Q: The target is a bacterial response regulatory domain-containing protein.

Target sequence: MDGKHVVLVGHCGPDSFILTHAVRSAVPDAHVSLNTDEKQLWQSPADLLLVNRVLDGWYEDDSGLRLIREARKRGVPAMLISNFPEAQTEAEQAGASPGFGKSEVRSDKARRAIRSALGLEESGDADA

Starting binder sequence: GKTYTEAEVKRIMLKMKEDGKRAIRAAKTKKAKRAIFPKALAAKYAFLLEASRSVPIDILAVLSNFKEELHDVVEAN

Predicted complex (target, then binder):
Amino acid sequence: MDGKHVVLVGHCGPDSFILTHAVRSAVPDAHVSLNTDEKQLWQSPADLLLVNRVLDGWYEDDSGLRLIREARKRGVPAMLISNFPEAQTEAEQAGASPGFGKSEVRSDKARRAIRSALGLEESGDADA
Amino acid sequence: GKTYTEAEVKRIMLKMKEDGKRAIRAAKTKKAKRAIFPKALAAKYAFLLEASRSVPIDILAVLSNFKEELHDVVEAN
């Protein structure tokens, strides 16, 4: 598999379907998988985690922000999925890439956020 | 099935939010608060599915916000 691997962490089935579409719209050859079990989350390499703020699945607690902090310690890129700006600020302060909420999932902002977190945003390279 | 207006959906959604918050605040233990959470989500999801037949609803965004709002009430108490 030559493409990026994006893991959807702690999302229900319908949400995972919509988020998979958003990731593939941003990165057509991305491999997208769903994680619902914390014991399995860290066993496979991932290029980016899309972490639900309130986790759905088998986790130590329901805190996506806790998993953002763990991803930072492990050097795994991650972003928080939440419509709440304060939560996004807290996630970024913990080392996450800028995230987006489910009301923004089809937006240009979400597409750019995914690409930037994967290191794929080249049109702005001359300005960095 | 019942037909809903936009005004009815908004009123019912607000009531569900306030009822959920009130129940969580009233529960004495974290275990009791946690038990309310899935029931409140399931009830709201069932309502949103029914109401979406009559009124355009972004079910994904509404449920996501509701879940986060109730989670914050649990964390605050």

Nothing here is measured in a lab: every structure and every effect on binding is a computer prediction.

Is the binder variant M13L+F37W+A61S worth synthesizing for tighter binding?

A: Probably not; predicted binding looks unchanged. W37 gains packing against target V54, and S61 adds a hydrogen bond to target N83, while position 13 stays off the interface. The new contacts bring no net benefit in this combination.

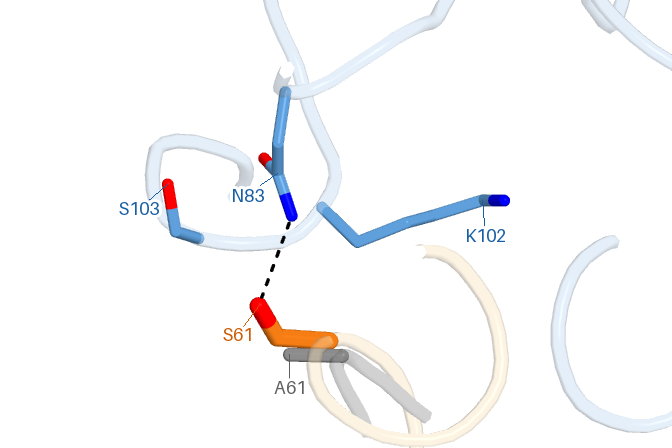
A61S near target N83, K102 and S103, with the old side chain gray, the new one orange and target residues blue. The close-ups each come from a single predicted structure, whose polar contacts are dashed; the text follows the consensus of the predictions, so the two can differ.

Q: If the starting binder acquires N65D, which way would binding move?

A: Upward, the predictions say. On the binder's third helix, aspartate keeps asparagine's hydrogen bond to target N83 and contact with F84, and now packs against N83 too. Its charge may strengthen that bond. This becomes the parent sequence.

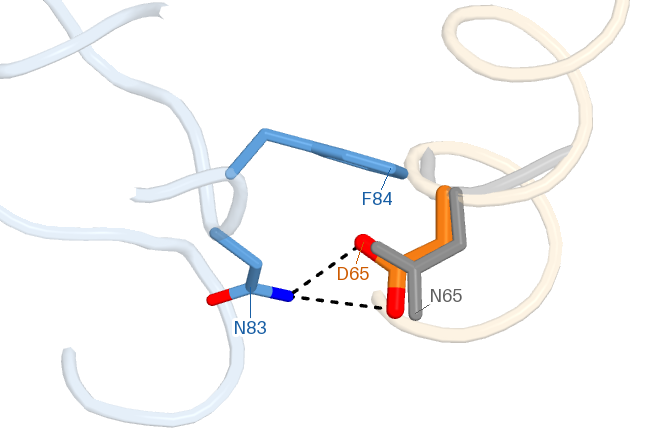
N65D beside target N83 and F84.

Q: Does E68I hold the target more tightly?

A: Seemingly not; its predicted grip loosens sharply, leaving no reliable pose. E68 forms a salt bridge with target R53 and a hydrogen bond to S82. Isoleucine's hydrocarbon side chain can make neither.

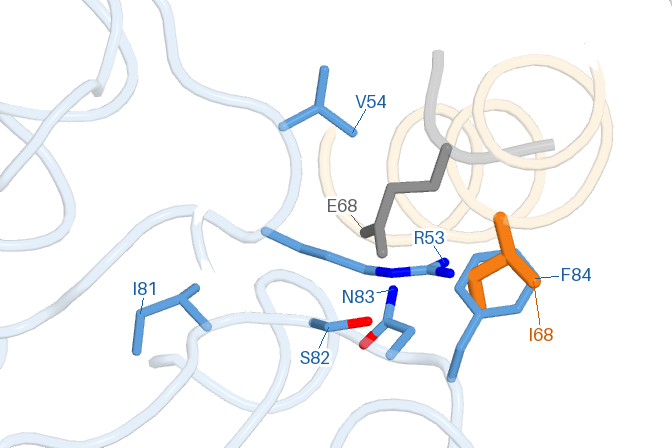
E68I overlaid on the parent pose, near target R53, S82 and F84.

Q: Is K67H+E69D worth making?

A: No, it is predicted to bind far worse. K67 hydrogen-bonds to the backbone of target V54, and E69 rests against target F84. Both replacements are shorter and may fall short of those partners, but their effects cannot be separated.

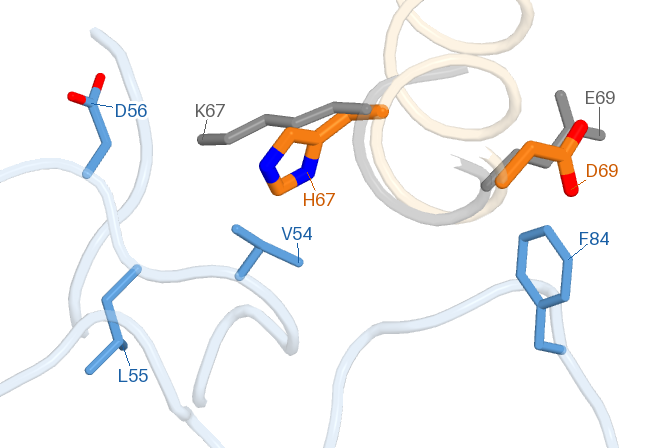
K67H+E69D overlaid on the parent pose, near target V54, D56 and F84.

Q: Suppose the parent sequence gains A61S alone. Where does binding go?

A: Up, in the prediction. Serine keeps alanine's packing against target K102 and S103 and adds a hydrogen bond to N83, while binder S64 gains one to K102. A small hydroxyl seems to suit this polar spot, although the earlier combination, with N65, showed no gain. S61 is carried forward.

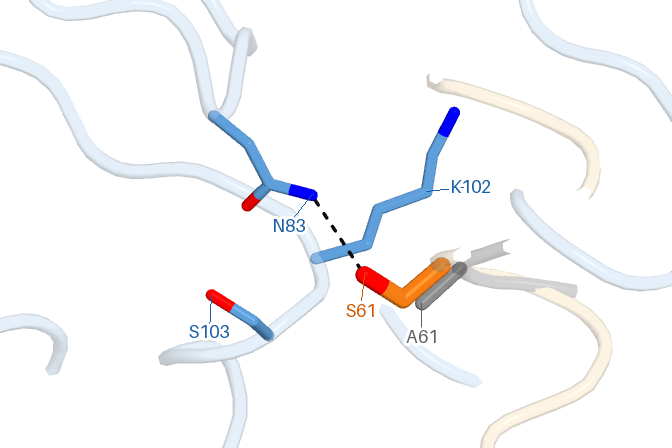
A61S beside target N83, K102 and S103.

Q: Does S61Y grip more tightly?

A: Apparently not; modelled binding drops steeply. Tyrosine also has a hydroxyl, but at the end of a bulky ring that probably cannot fit where serine nestles among target N83, K102 and S103.

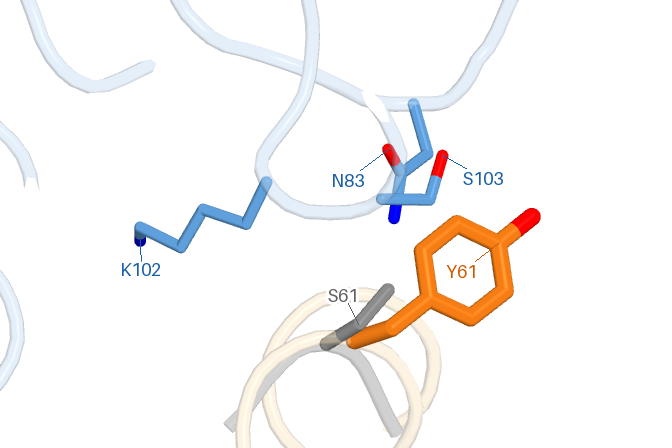
S61Y overlaid on the parent pose, near target N83, K102 and S103.

Q: Would E68Y+H71Y be worth synthesizing?

A: No, expect much weaker binding. E68's salt bridge to target R53 is lost, and a larger ring replaces H71, which touches target V54 and hydrogen-bonds to D62. Either change could be responsible.

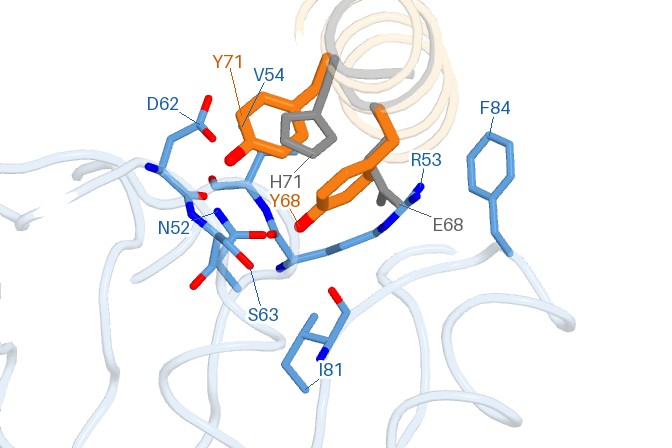
E68Y+H71Y overlaid on the parent pose, near target R53, V54 and D62.

Q: Which direction would D58I take binding?

A: Far downward, according to the prediction. D58 sits in a binder loop and only grazes target K102 and S103, so its contacts hardly explain this. Aspartate may stabilize the start of the third helix.

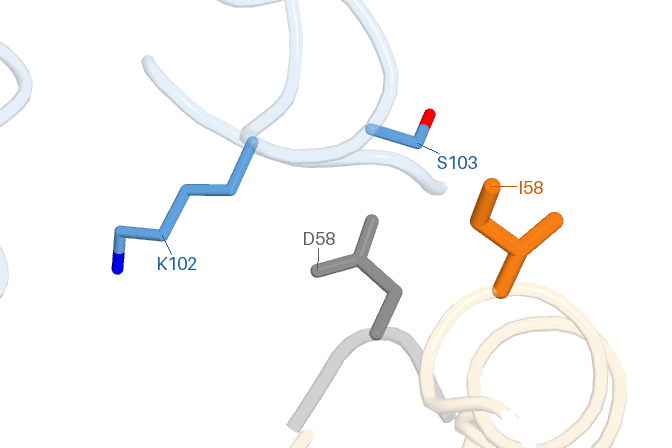
D58I overlaid on the parent pose, near target K102 and S103.

Q: Does S61V+D65N+E68N hold on more firmly?

A: Seemingly not; its computed grip is much weaker. Valine lacks the hydroxyl that bonds to target N83, and the asparagines remove two negative charges, including the partner of target R53. No single mutation can be blamed from this variant.

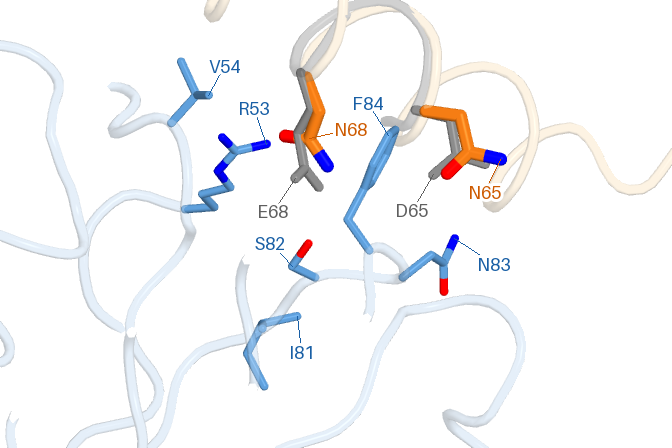
The D65N and E68N mutations overlaid on the parent pose, near target R53, S82, N83 and F84.

Q: Is D65F a candidate for synthesis?

A: No, it is expected to bind far worse. A ring beside target F84 might seem attractive, but phenylalanine gives up aspartate's hydrogen bond to N83 and may crowd that loop.

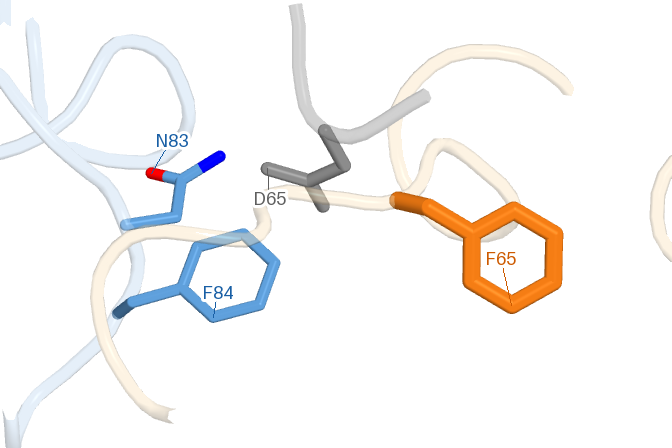
D65F overlaid on the parent pose, near target N83 and F84.

Q: If the parent sequence acquires D72Q, how does binding shift?

A: Sharply downward, the predictions suggest. D72 makes a second salt bridge to target R53, alongside binder E68. Glutamine is polar but neutral and longer, so this arginine appears to need both acids.

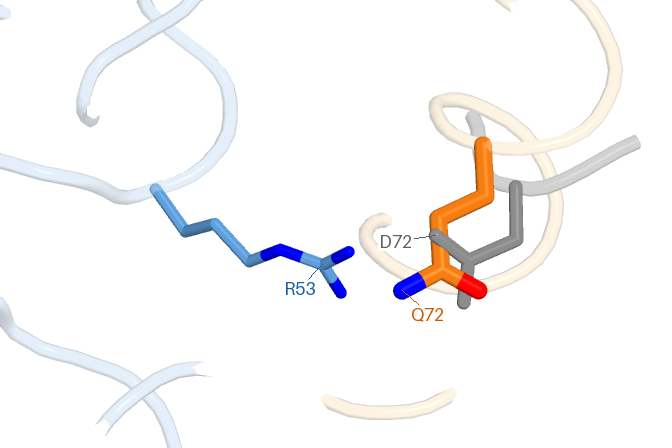
D72Q overlaid on the parent pose, near target R53.

Q: Does D65N tighten the hold?

A: Apparently not; predicted binding falls a long way, with no dependable pose. D65's bond to target N83 may benefit from its charge. Yet asparagine makes that bond in the starting binder, so the contacts do not explain so large a loss. The effect may depend on binder S61, which also bonds to N83.

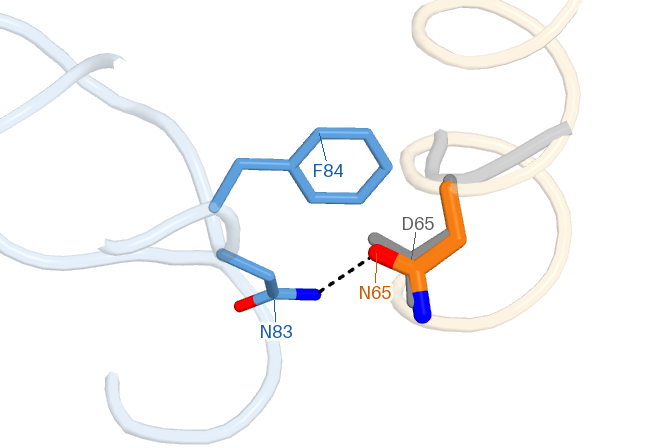
D65N beside target N83 and F84.

Q: Is F37W+L60P+L63F worth making?

A: Yes, likely so; predicted binding improves greatly. On the binder's second helix, W37 reaches target V54, which phenylalanine does not steadily touch. P60 keeps leucine's contact with target I18 but drops P14, and position 63 remains off the interface. Binder H71 gains packing on target D62, while binder R34 loses its salt bridge to D62 and S64 its bond to target K102.

Tryptophan's larger surface may help, and proline may suit the beginning of a helix. Neither is isolated, and F37W also appears in the earlier variant that makes no difference. All three mutations enter the parent sequence.

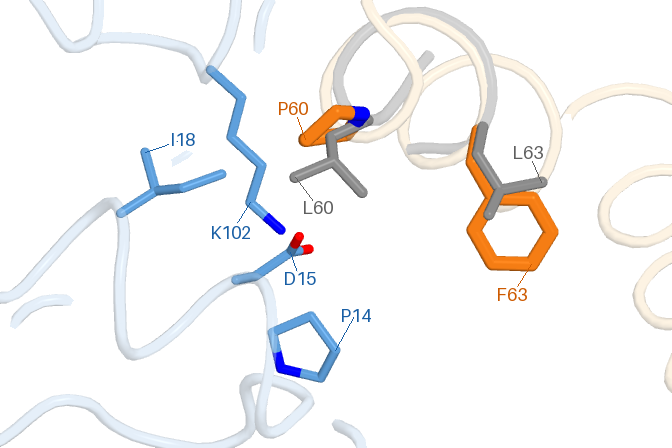
The L60P and L63F mutations, with target P14, D15, I18 and K102.

Q: Where would S61M send binding?

A: Steeply down, in the prediction. Methionine cannot reproduce serine's hydrogen bond to target N83 and needs more room beside K102 and S103. As with tyrosine, size is a likely problem.

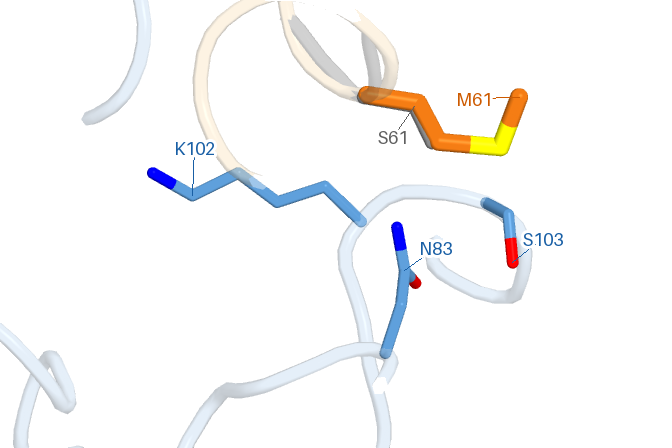
S61M overlaid on the parent pose, near target N83, K102 and S103.

Q: Does L14R cling more tightly?

A: Seemingly not; its predicted grip stays similar. Neither leucine nor arginine steadily touches the target from this spot on the binder's first helix. The parent sequence keeps L14.

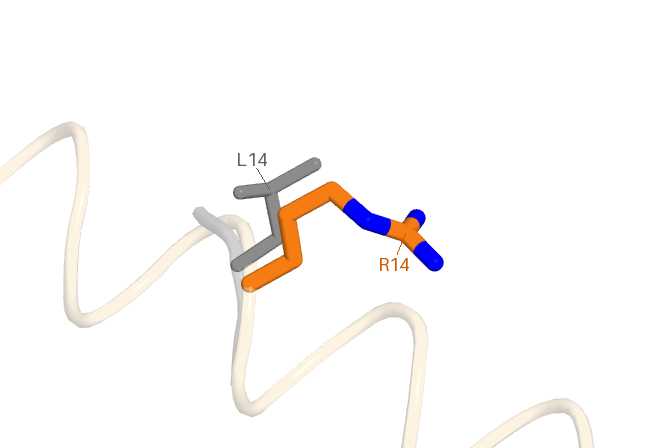
L14R, with no target residue close enough to draw.

Q: Would D65L+K67Y merit synthesis?

A: No, it probably binds far worse. Leucine cannot hydrogen-bond to target N83, and tyrosine replaces the flexible lysine that reaches the backbone of target V54. Both anchors change together, so their shares are unknown.

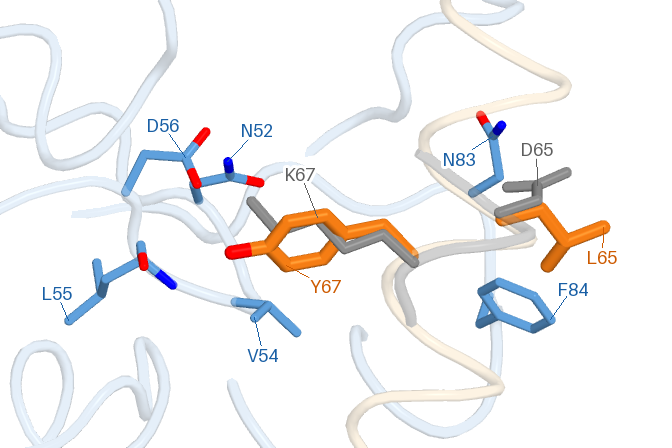
D65L+K67Y overlaid on the parent pose, near target V54, N83 and F84.

Q: With K67M+E68V, which way does binding move?

A: Far downward, as modelled. These hydrophobic side chains might still pack, but cannot supply K67's bond to target V54 or E68's to target R53 and S82. E68 is the stronger suspect, given E68I, while K67 is never changed alone.

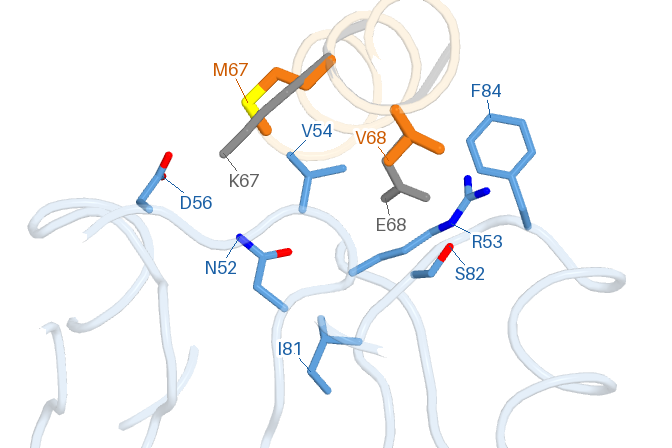
K67M+E68V overlaid on the parent pose, near target R53, V54 and S82.

Q: Does E69K hold the target more firmly?

A: Apparently not; its predicted grip weakens greatly. E69 only packs against target F84, which does not fully explain the loss. A positive charge beside binder E68 and D72 may disturb their pairing with target R53.

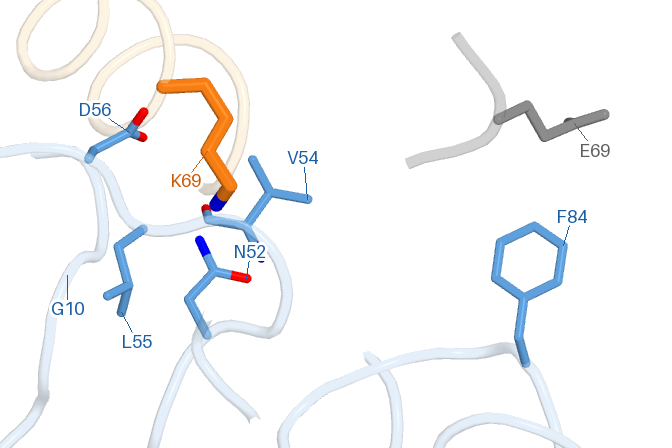
E69K overlaid on the parent pose, with target residues including V54, D56 and F84.

Q: Is P38R+E75M worth synthesizing?

A: Yes, probably; predicted binding improves. E75M removes a negative charge near target D62, and binder R34 regains its salt bridge to that aspartate. Neither R38 nor M75 steadily touches the target. Relieved repulsion is plausible, but replacing proline in the second helix could also contribute. Both mutations are kept.

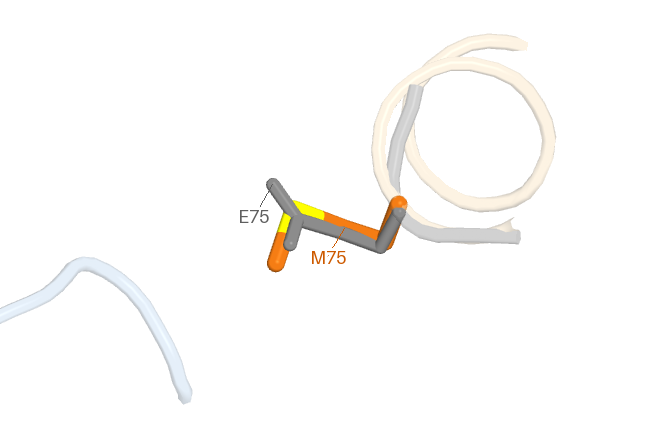
E75M, with no target residue close enough to draw.

Q: Which design comes out best overall?

A: The one carrying F37W+P38R+L60P+A61S+L63F+N65D+E75M, which has a confidently modelled interface and is predicted to bind far better than the start.

Final binder sequence: GKTYTEAEVKRIMLKMKEDGKRAIRAAKTKKAKRAIWRKALAAKYAFLLEASRSVPIDIPSVFSDFKEELHDVVMAN

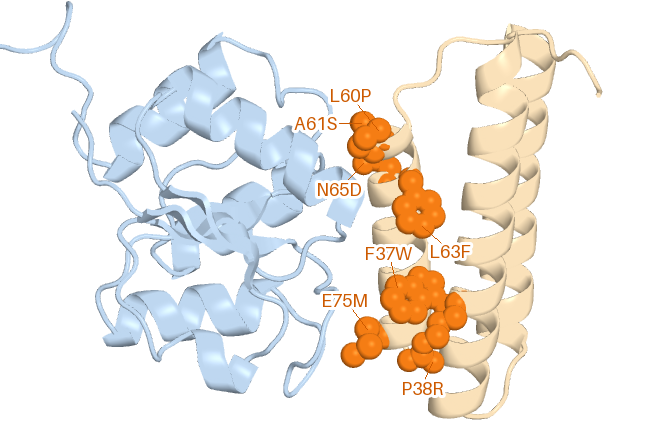
The final complex, with the target pale blue, the binder pale orange and side chains that differ from the start as orange spheres.

Q: What does this target want from a binder?

A: The predictions favor a largely polar third helix facing the target's loops. Binder positions 68 and 72 need acids to pair with target R53. A small serine at 61 and an aspartate at 65 share target N83, while binder D65, E68 and E69 pack against target F84.

Binder K67 and H71 flank target V54 and reach target D56 and D62 respectively, with binder R34 also pairing with D62. Binder W37 on target V54 and P60 on target I18 add nonpolar packing. Support for these choices comes only from contacts and combined mutations.

The predictions argue against bulk at binder position 61, hydrophobic or neutral replacements for the acids at 58, 65, 68 and 72, and lysine at 69. More tentatively, they favor keeping negative charge away from target D62.